# Side-chain preferences at a nanobody–thioredoxin interface

The target is thioredoxin, with the sequence: MSDLVIEANSDNFGKIIEQGISLVDFWAPWCGPCKMQVPILEELAAETRDEARILKVNVDEAEDVAMKYGIQAIPTLILFKDGREVRRFVGVQSGESLANAITAQS

The starting binder is a nanobody (VHH), with the sequence: QVQLQESGGGLVQPGGSLRLSCAASGFTFSDYYMNWVRQAPGEGREWVSSISSMGGTTYYADSVKGRFTIARDNVKNTLYLLMDSLKSDDTAVYYCARGNLDGSMKAKKEISWGQGTQVTVSS

The two are predicted to dock like this:
Amino acid sequence: MSDLVIEANSDNFGKIIEQGISLVDFWAPWCGPCKMQVPILEELAAETRDEARILKVNVDEAEDVAMKYGIQAIPTLILFKDGREVRRFVGVQSGESLANAITAQS
Amino acid sequence: QVQLQESGGGLVQPGGSLRLSCAASGFTFSDYYMNWVRQAPGEGREWVSSISSMGGTTYYADSVKGRFTIARDNVKNTLYLLMDSLKSDDTAVYYCARGNLDGSMKAKKEISWGQGTQVTVSS
């Protein structure tokens, strides 16, 4: 993952999503579809730098966060606005779909 | 019930080759994409390769691209991993895993993992 996608964990997740628009990718190193999502998110992060933060959360390392949001399948992407979940996507998503969802919250 | 049984591992020298197999039962194998995942000593599990339900599209981790080939036989309900040019870094237990129909995988506790098959690359 590039420097543009923010690595979040149990310690910093809440603070990062607290304000503004955050798109959070719940993933794991063993998850093939999660790896297919990576280049899409890297491009998205560059394109939406002024609109939203793009985060990733390793569900194996941040089990408490994954449990809090009921993550049962990965990748799951959750769009937050000011700390509130406003949209959820399961499976690999196109950059266009995610960008449209981000813009709708702006 | 989903059952996956890996086999074909062993001890090989660097540069050697192995073919892993994964026998699948308890579901319609040809409906699902399939994955190989490995776990090196002292490390977490990492994705290796994926193949679409009918075998037309394959995906590989950068660390194995050009050396490993994923394949499937939907008549025999068997997934394969052909490993060439093996390196010490490939030493791991190898597991197969079923994907979901929606392009996701079940979260860690809900995946039906087999026992895995040990691959050891040592000079």
């Amino acid at each position: 993952m590039s420097d543009l996608v923010i690595e979040a964990n149990s310690d910093n997740f809440g603070k990062i999503i607290e304000q503004g628009i955050s798109l959070v990718d719940f993933w794991a190193p063993w998850c093939g579809p999660c790896k297919m999502q990576v280049p899409i998110l890297e491009e998205l992060a560059a394109e939406t730098r002024d609109e939203a933060r793009i985060l990733k959360v390793n569900v194996d390392e941040a089990e408490d966060v994954a449990m809090k949001y009921g993550i049962q399948a990965i990748p799951t992407l959750i769009l937050f606005k000011d700390g509130r979940e406003v949209r959820r996507f399961v499976g690999v998503q196109s950059g266009e779909s995610l960008a449209n969802a981000i813009t709708a919250q702006s | 019930q989903v059952q996956l049984q890996e086999s074909g591992g062993g001890l090989v020298q660097p540069g050697g080759s192995l073919r892993l197999s994964c026998a699948a039962s308890g579901f319609t194998f040809s409906d699902y994409y399939m994955n190989w995942v490995r776990q090196a000593p002292g490390e977490g599990r990492e994705w290796v390769s994926s193949i679409s339900s009918m075998g037309g599209t394959t995906y590989y981790a950068d660390s194995v691209k050009g050396r490993f080939t994923i394949a499937r036989d939907n008549v025999k309900n068997t997934l394969y991993l052909l490993m060439d040019s093996l390196k010490s870094d490939d030493t791991a237990v190898y597991y197969c895993a079923r994907g979901n129909l929606d392009g996701s995988m079940k979260a860690k506790k809900e995946i039906s993992w087999g026992q895995g098959t040990q691959v050891t690359v040592s000079s």

The site centres on thioredoxin's redox-active motif, including W30, C31, G32 and P33. Beside it lie target K35 and M36 on a helix, and target loops spanning I71 to P75 and G91 to V92. Numbering runs sequentially along each chain and follows no antibody scheme.

In the starting design, binder framework residues V37, R45, W47 and W113 surround target W30, together with M105, K108 and I111 from CDR3, the third antigen-binding loop. Each variant makes one change to the incumbent, the best design so far, and is compared with it. All structures and outcomes here are computed, and none has been checked by experiment.

## CDR3 along the active site and its neighbouring loops

The first variant changes S to W at position 104, where the serine lightly touches target P33, A73, I74, P75, V90 and G91. It is a poorer predicted binder and has no reliable pose. With so many neighbours, the position may lack room for an indole ring.

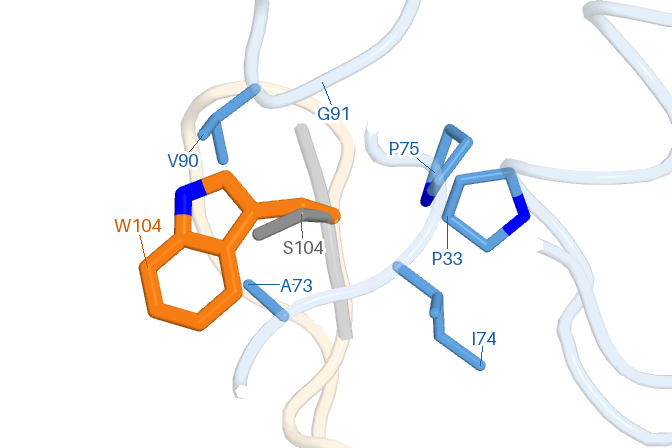
S to W at position 104, with the old side chain in gray, the new one in orange, and target P33, A73, I74, P75, V90 and G91 in blue. In every panel, a dashed line is a polar contact in that particular model; only those that persist from model to model count as bonds in the text.

Next door, M to V at position 105 replaces a residue that lies against target W30, C31 and P33 and shares a backbone hydrogen bond with target I74. The result is a poorer predicted binder whose placement is uncertain. Short, branched valine probably cannot match methionine's reach across the active site.

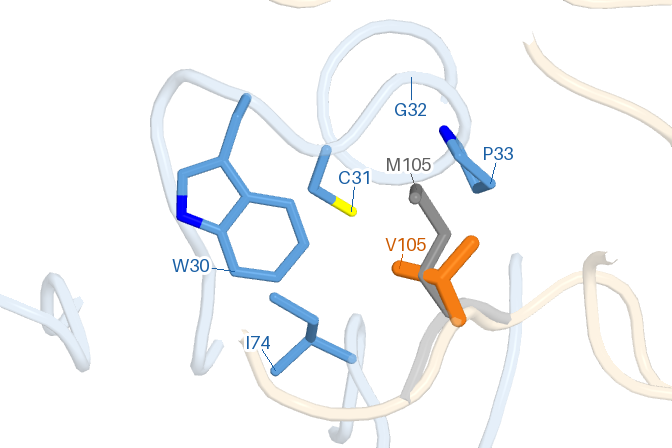
M to V at position 105, with target W30, C31, G32, P33 and I74.

G to S at position 103 adds a small polar side chain where glycine grazes target P33, P75, G91 and V92. This too is a poorer predicted binder. No dependable pose emerges, so the cause is unclear.

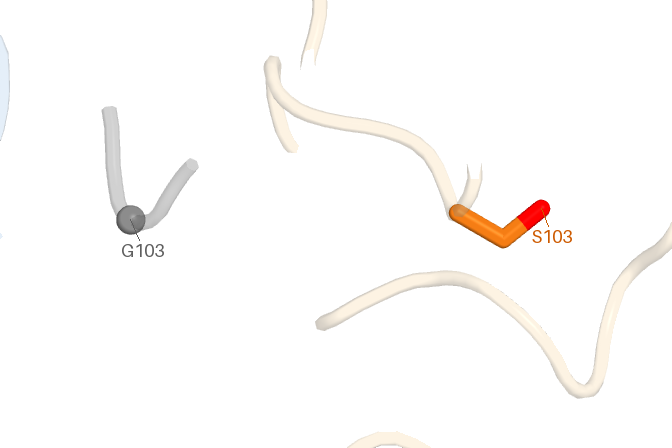
G to S at position 103, laid onto the incumbent's pose, with no target residue near enough to draw.

E to M at position 110 exchanges an acid that brushes target Q72 for a hydrophobic residue. The variant is a poorer predicted binder and cannot be placed with confidence. A position this peripheral may be better served by a side chain that interacts well with water.

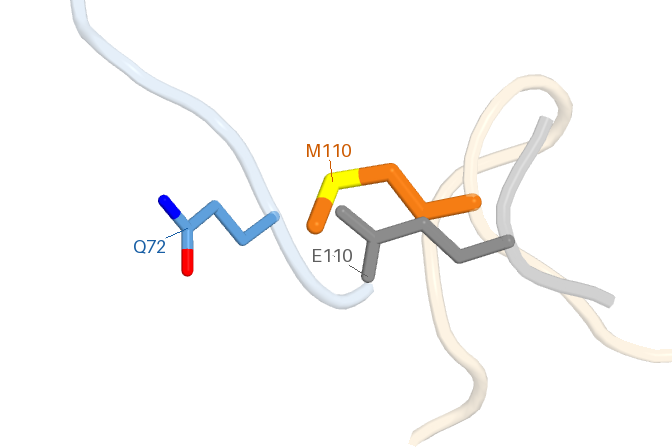
E to M at position 110, beside target Q72.

D to G at position 102 removes the side chain of a residue in faint contact with target V90 and G91. A poorer predicted binder results, without a settled pose, and the starting design remains the incumbent. Glycine may leave the loop too flexible.

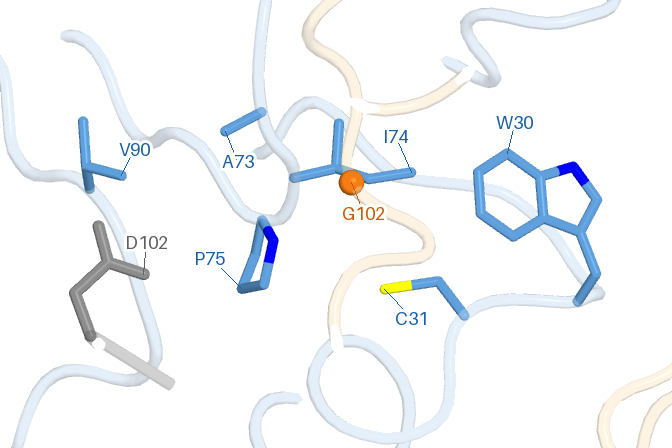
D to G at position 102, laid onto the incumbent's pose, with target W30, C31, A73, I74, P75 and V90.

## The two flanks, near target W30 and G91

I to D at position 111 puts a charge in place of a hydrophobic CDR3 residue resting on target W30. The variant is a better predicted binder and becomes the incumbent. D111 makes no persistent contact with the target, so direct contacts do not explain the gain. Aspartate may favor a more suitable loop shape.

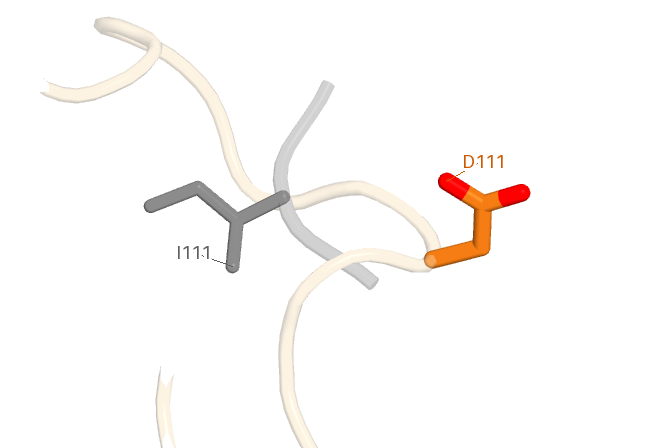
I to D at position 111, with the old binder laid onto the new pose and no target residue near enough to draw.

With D111 in place, D to H at position 102 alters the aspartate that skims target V90 and G91. This is a far poorer predicted binder, lacking a trustworthy pose. Taken with the glycine result, it suggests that the position needs something aspartate supplies, perhaps its charge or its compact polar shape.

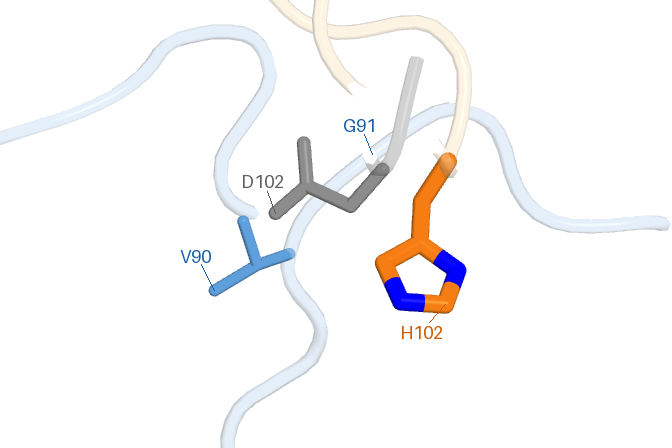
D to H at position 102, with target V90 and G91.

G to F at position 103 introduces an aromatic ring where glycine now only brushes target P33. Again the outcome is a far poorer predicted binder with no secure placement. The rigid ring may be hard to accommodate in this version of the loop.

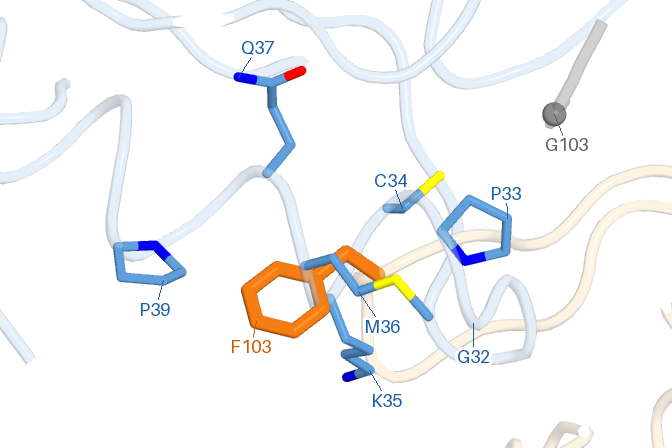
G to F at position 103, laid onto the incumbent's pose, with target G32 through Q37 and P39.

## CDR3 between target W30 and the Q72 loop

A to L at position 107 enlarges a residue that sits against target Q72 and hydrogen-bonds to it, backbone to backbone. The change gives a better predicted binder and is carried forward. L107 keeps both interactions and also reaches target W30, V59, I71 and I74. Leucine probably fills a hydrophobic patch that alanine is too short to cover.

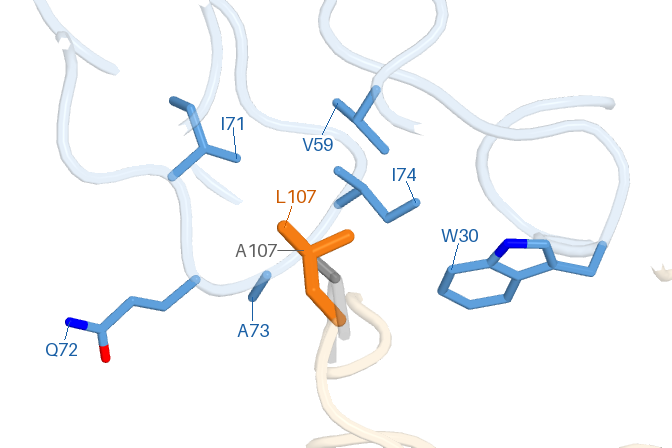
A to L at position 107, with target W30, V59, I71, Q72, A73 and I74.

S to W at position 104 recurs on the incumbent carrying L107 and D111, where serine lightly meets target A73, I74, P75, V90 and G91. Here the variant is a far poorer predicted binder, and its pose is unresolved. A loss in both backgrounds supports the idea that space is limited.

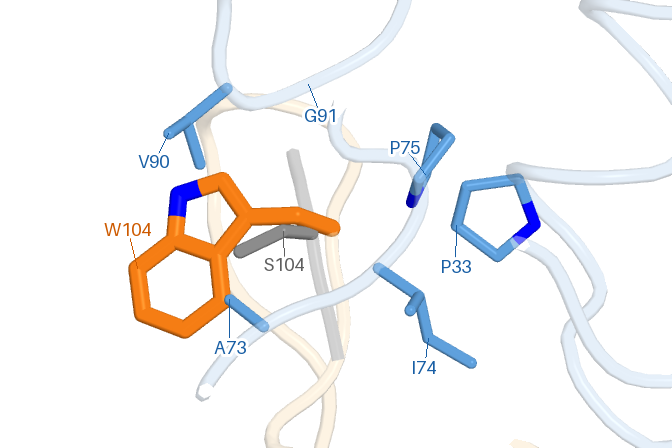
S to W at position 104, with target P33, A73, I74, P75, V90 and G91.

M to V at position 105 also recurs, with methionine still covering target W30, C31 and P33 and bonded to the backbone of target I74. It yields a far poorer predicted binder with no convincing pose. The extra packing from L107 apparently cannot substitute for methionine's.

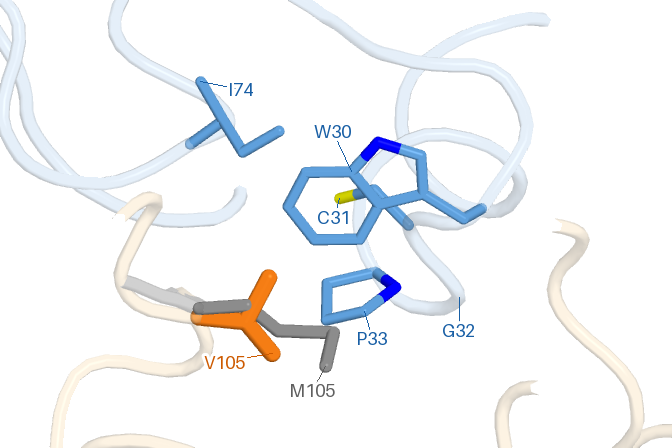
M to V at position 105, beside target W30 through P33 and I74.

K to S at position 106 shortens a residue in slight contact with target W30, Q72 and A73. This variant is a better predicted binder and takes over as the incumbent. S106 has the same slight contacts, while binder L107 no longer reaches target V59. The contacts do not account for the improvement, though shedding a long, charged side chain may help.

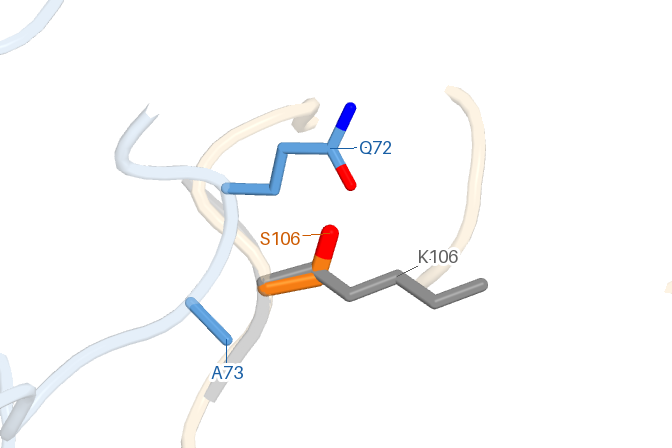
K to S at position 106, with target Q72 and A73.

## The target helix and the rim of the site

G to E at position 99 adds an acidic side chain near the start of CDR3, where glycine has no lasting target contact. The result is a better predicted binder, and the change is kept. E99 rests on target P33, which binder Y33 ceases to contact. Elsewhere, binder W47 gains contact with target M36, and binder G103 forms a backbone hydrogen bond with target V92. The benefit may therefore come from a modest reseating of the interface.

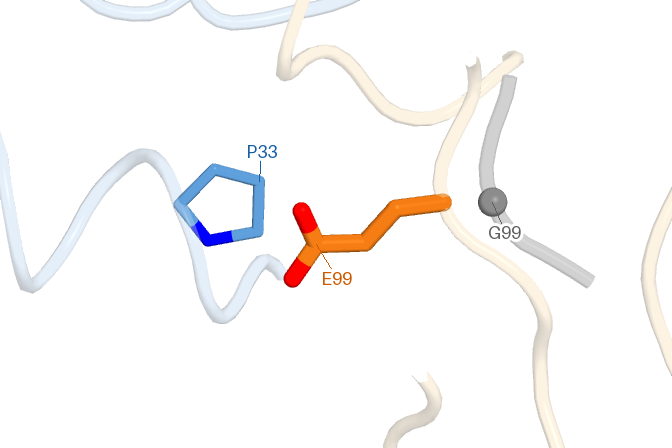
G to E at position 99, beside target P33.

K to G at position 108 removes a CDR3 lysine that touches target W30 in the starting design but has no stable contact in the incumbent. The variant is a comparable predicted binder and is not adopted. G108 grazes target Q72, and the incumbent's salt bridge between binder R45 and target D60 disappears. Neither the lysine nor that bridge seems decisive here.

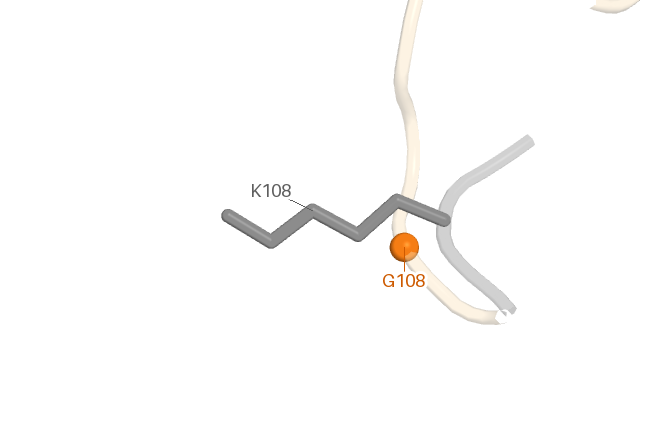
K to G at position 108, with no target residue near enough to draw.

G to L at position 103 replaces the glycine now hydrogen-bonded to target V92. As a predicted binder it is about equal to the incumbent, so glycine stays. L103 keeps the backbone bond and adds packing against target V92, while binder R45 loses its salt bridge to target D60, effects that may offset each other. Glycine is thus not strictly required, and the serine and phenylalanine results could reflect either those side chains or their earlier backgrounds.

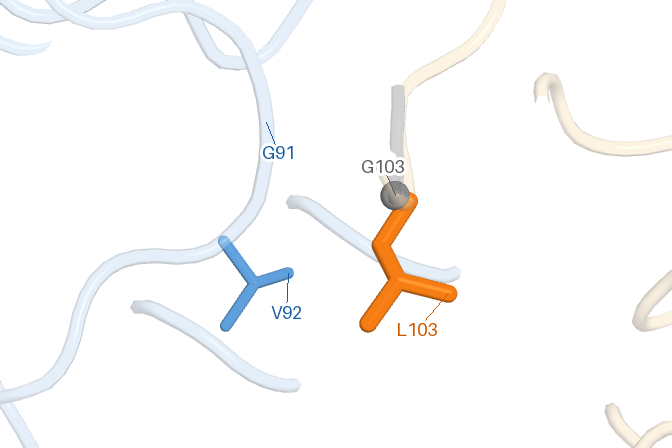
G to L at position 103, with target G91 and V92.

In CDR2, Y to F at position 59 removes the hydroxyl from a ring lying against target M36. This gives a similar predicted binder, and tyrosine is retained. F59 makes the same contact, suggesting that the ring matters more than the hydroxyl.

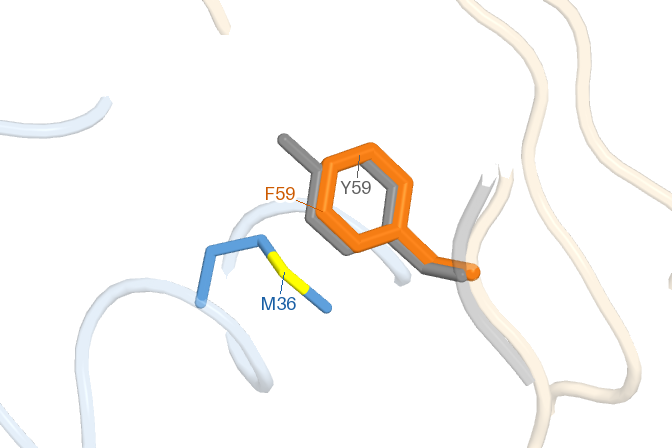
Y to F at position 59, beside target M36.

D to N at position 102 neutralizes the CDR3 aspartate that lightly touches target V90, G91 and V92. The variant is neither a better nor a poorer predicted binder, and the incumbent stands. N102 preserves those light contacts. Set against glycine and histidine, albeit in earlier backgrounds, this points to compact polar shape rather than charge as the useful property.

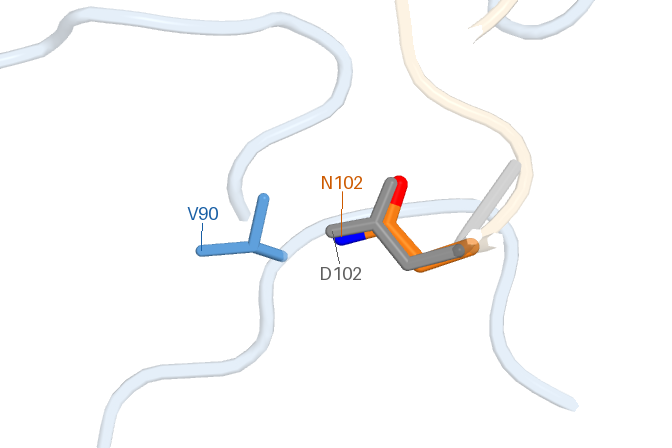
D to N at position 102, beside target V90.

## The interface as a whole

The best design carries E99, S106, L107 and D111. It is a far better predicted binder than the start, and its interface is modelled with confidence.

Its sequence is: QVQLQESGGGLVQPGGSLRLSCAASGFTFSDYYMNWVRQAPGEGREWVSSISSMGGTTYYADSVKGRFTIARDNVKNTLYLLMDSLKSDDTAVYYCARENLDGSMSLKKEDSWGQGTQVTVSS

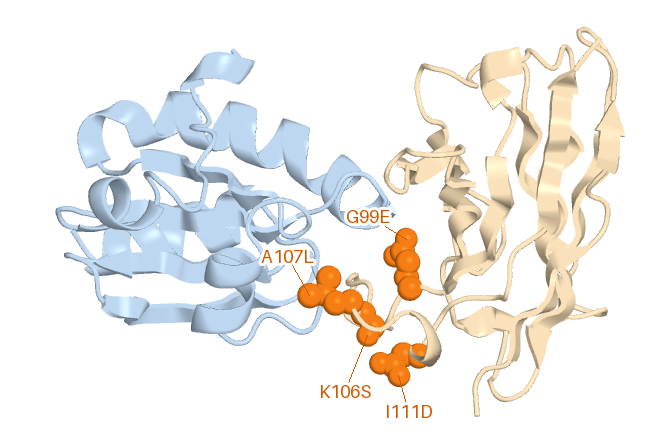
The final complex, with the target in pale blue, the binder in pale orange and the side chains that differ from the start as orange spheres.

The predictions favor a binder that encloses target W30, here with V37, R45, W47, M105, L107 and W113. Backbone hydrogen bonds join binder W47, G103, M105 and L107 to target P29, V92, I74 and Q72, respectively. The framework residues are never varied, so their role is inferred from contacts alone.

Among the varied binder positions, the predictions favor flexible methionine at 105 over the active site, leucine at 107 against the hydrophobic patch, and glutamate at 99 beside target P33. Either tyrosine or phenylalanine at 59 suits target M36. Where contact is slight or absent, compact polar residues fare well: aspartate or asparagine at 102, serine at 104 and 106, and aspartate at 111. In the final background, glycine and leucine serve about equally at 103, as do lysine and glycine at 108.

The predictions argue most consistently against tryptophan at 104 and valine at 105, each poorer in two backgrounds. Where tried, they also disfavor glycine or histidine at 102, serine or phenylalanine at 103, and methionine at 110. Added hydrophobic bulk is expected to help mainly where the target offers both room and a matching surface, as it does beside its W30 and I74.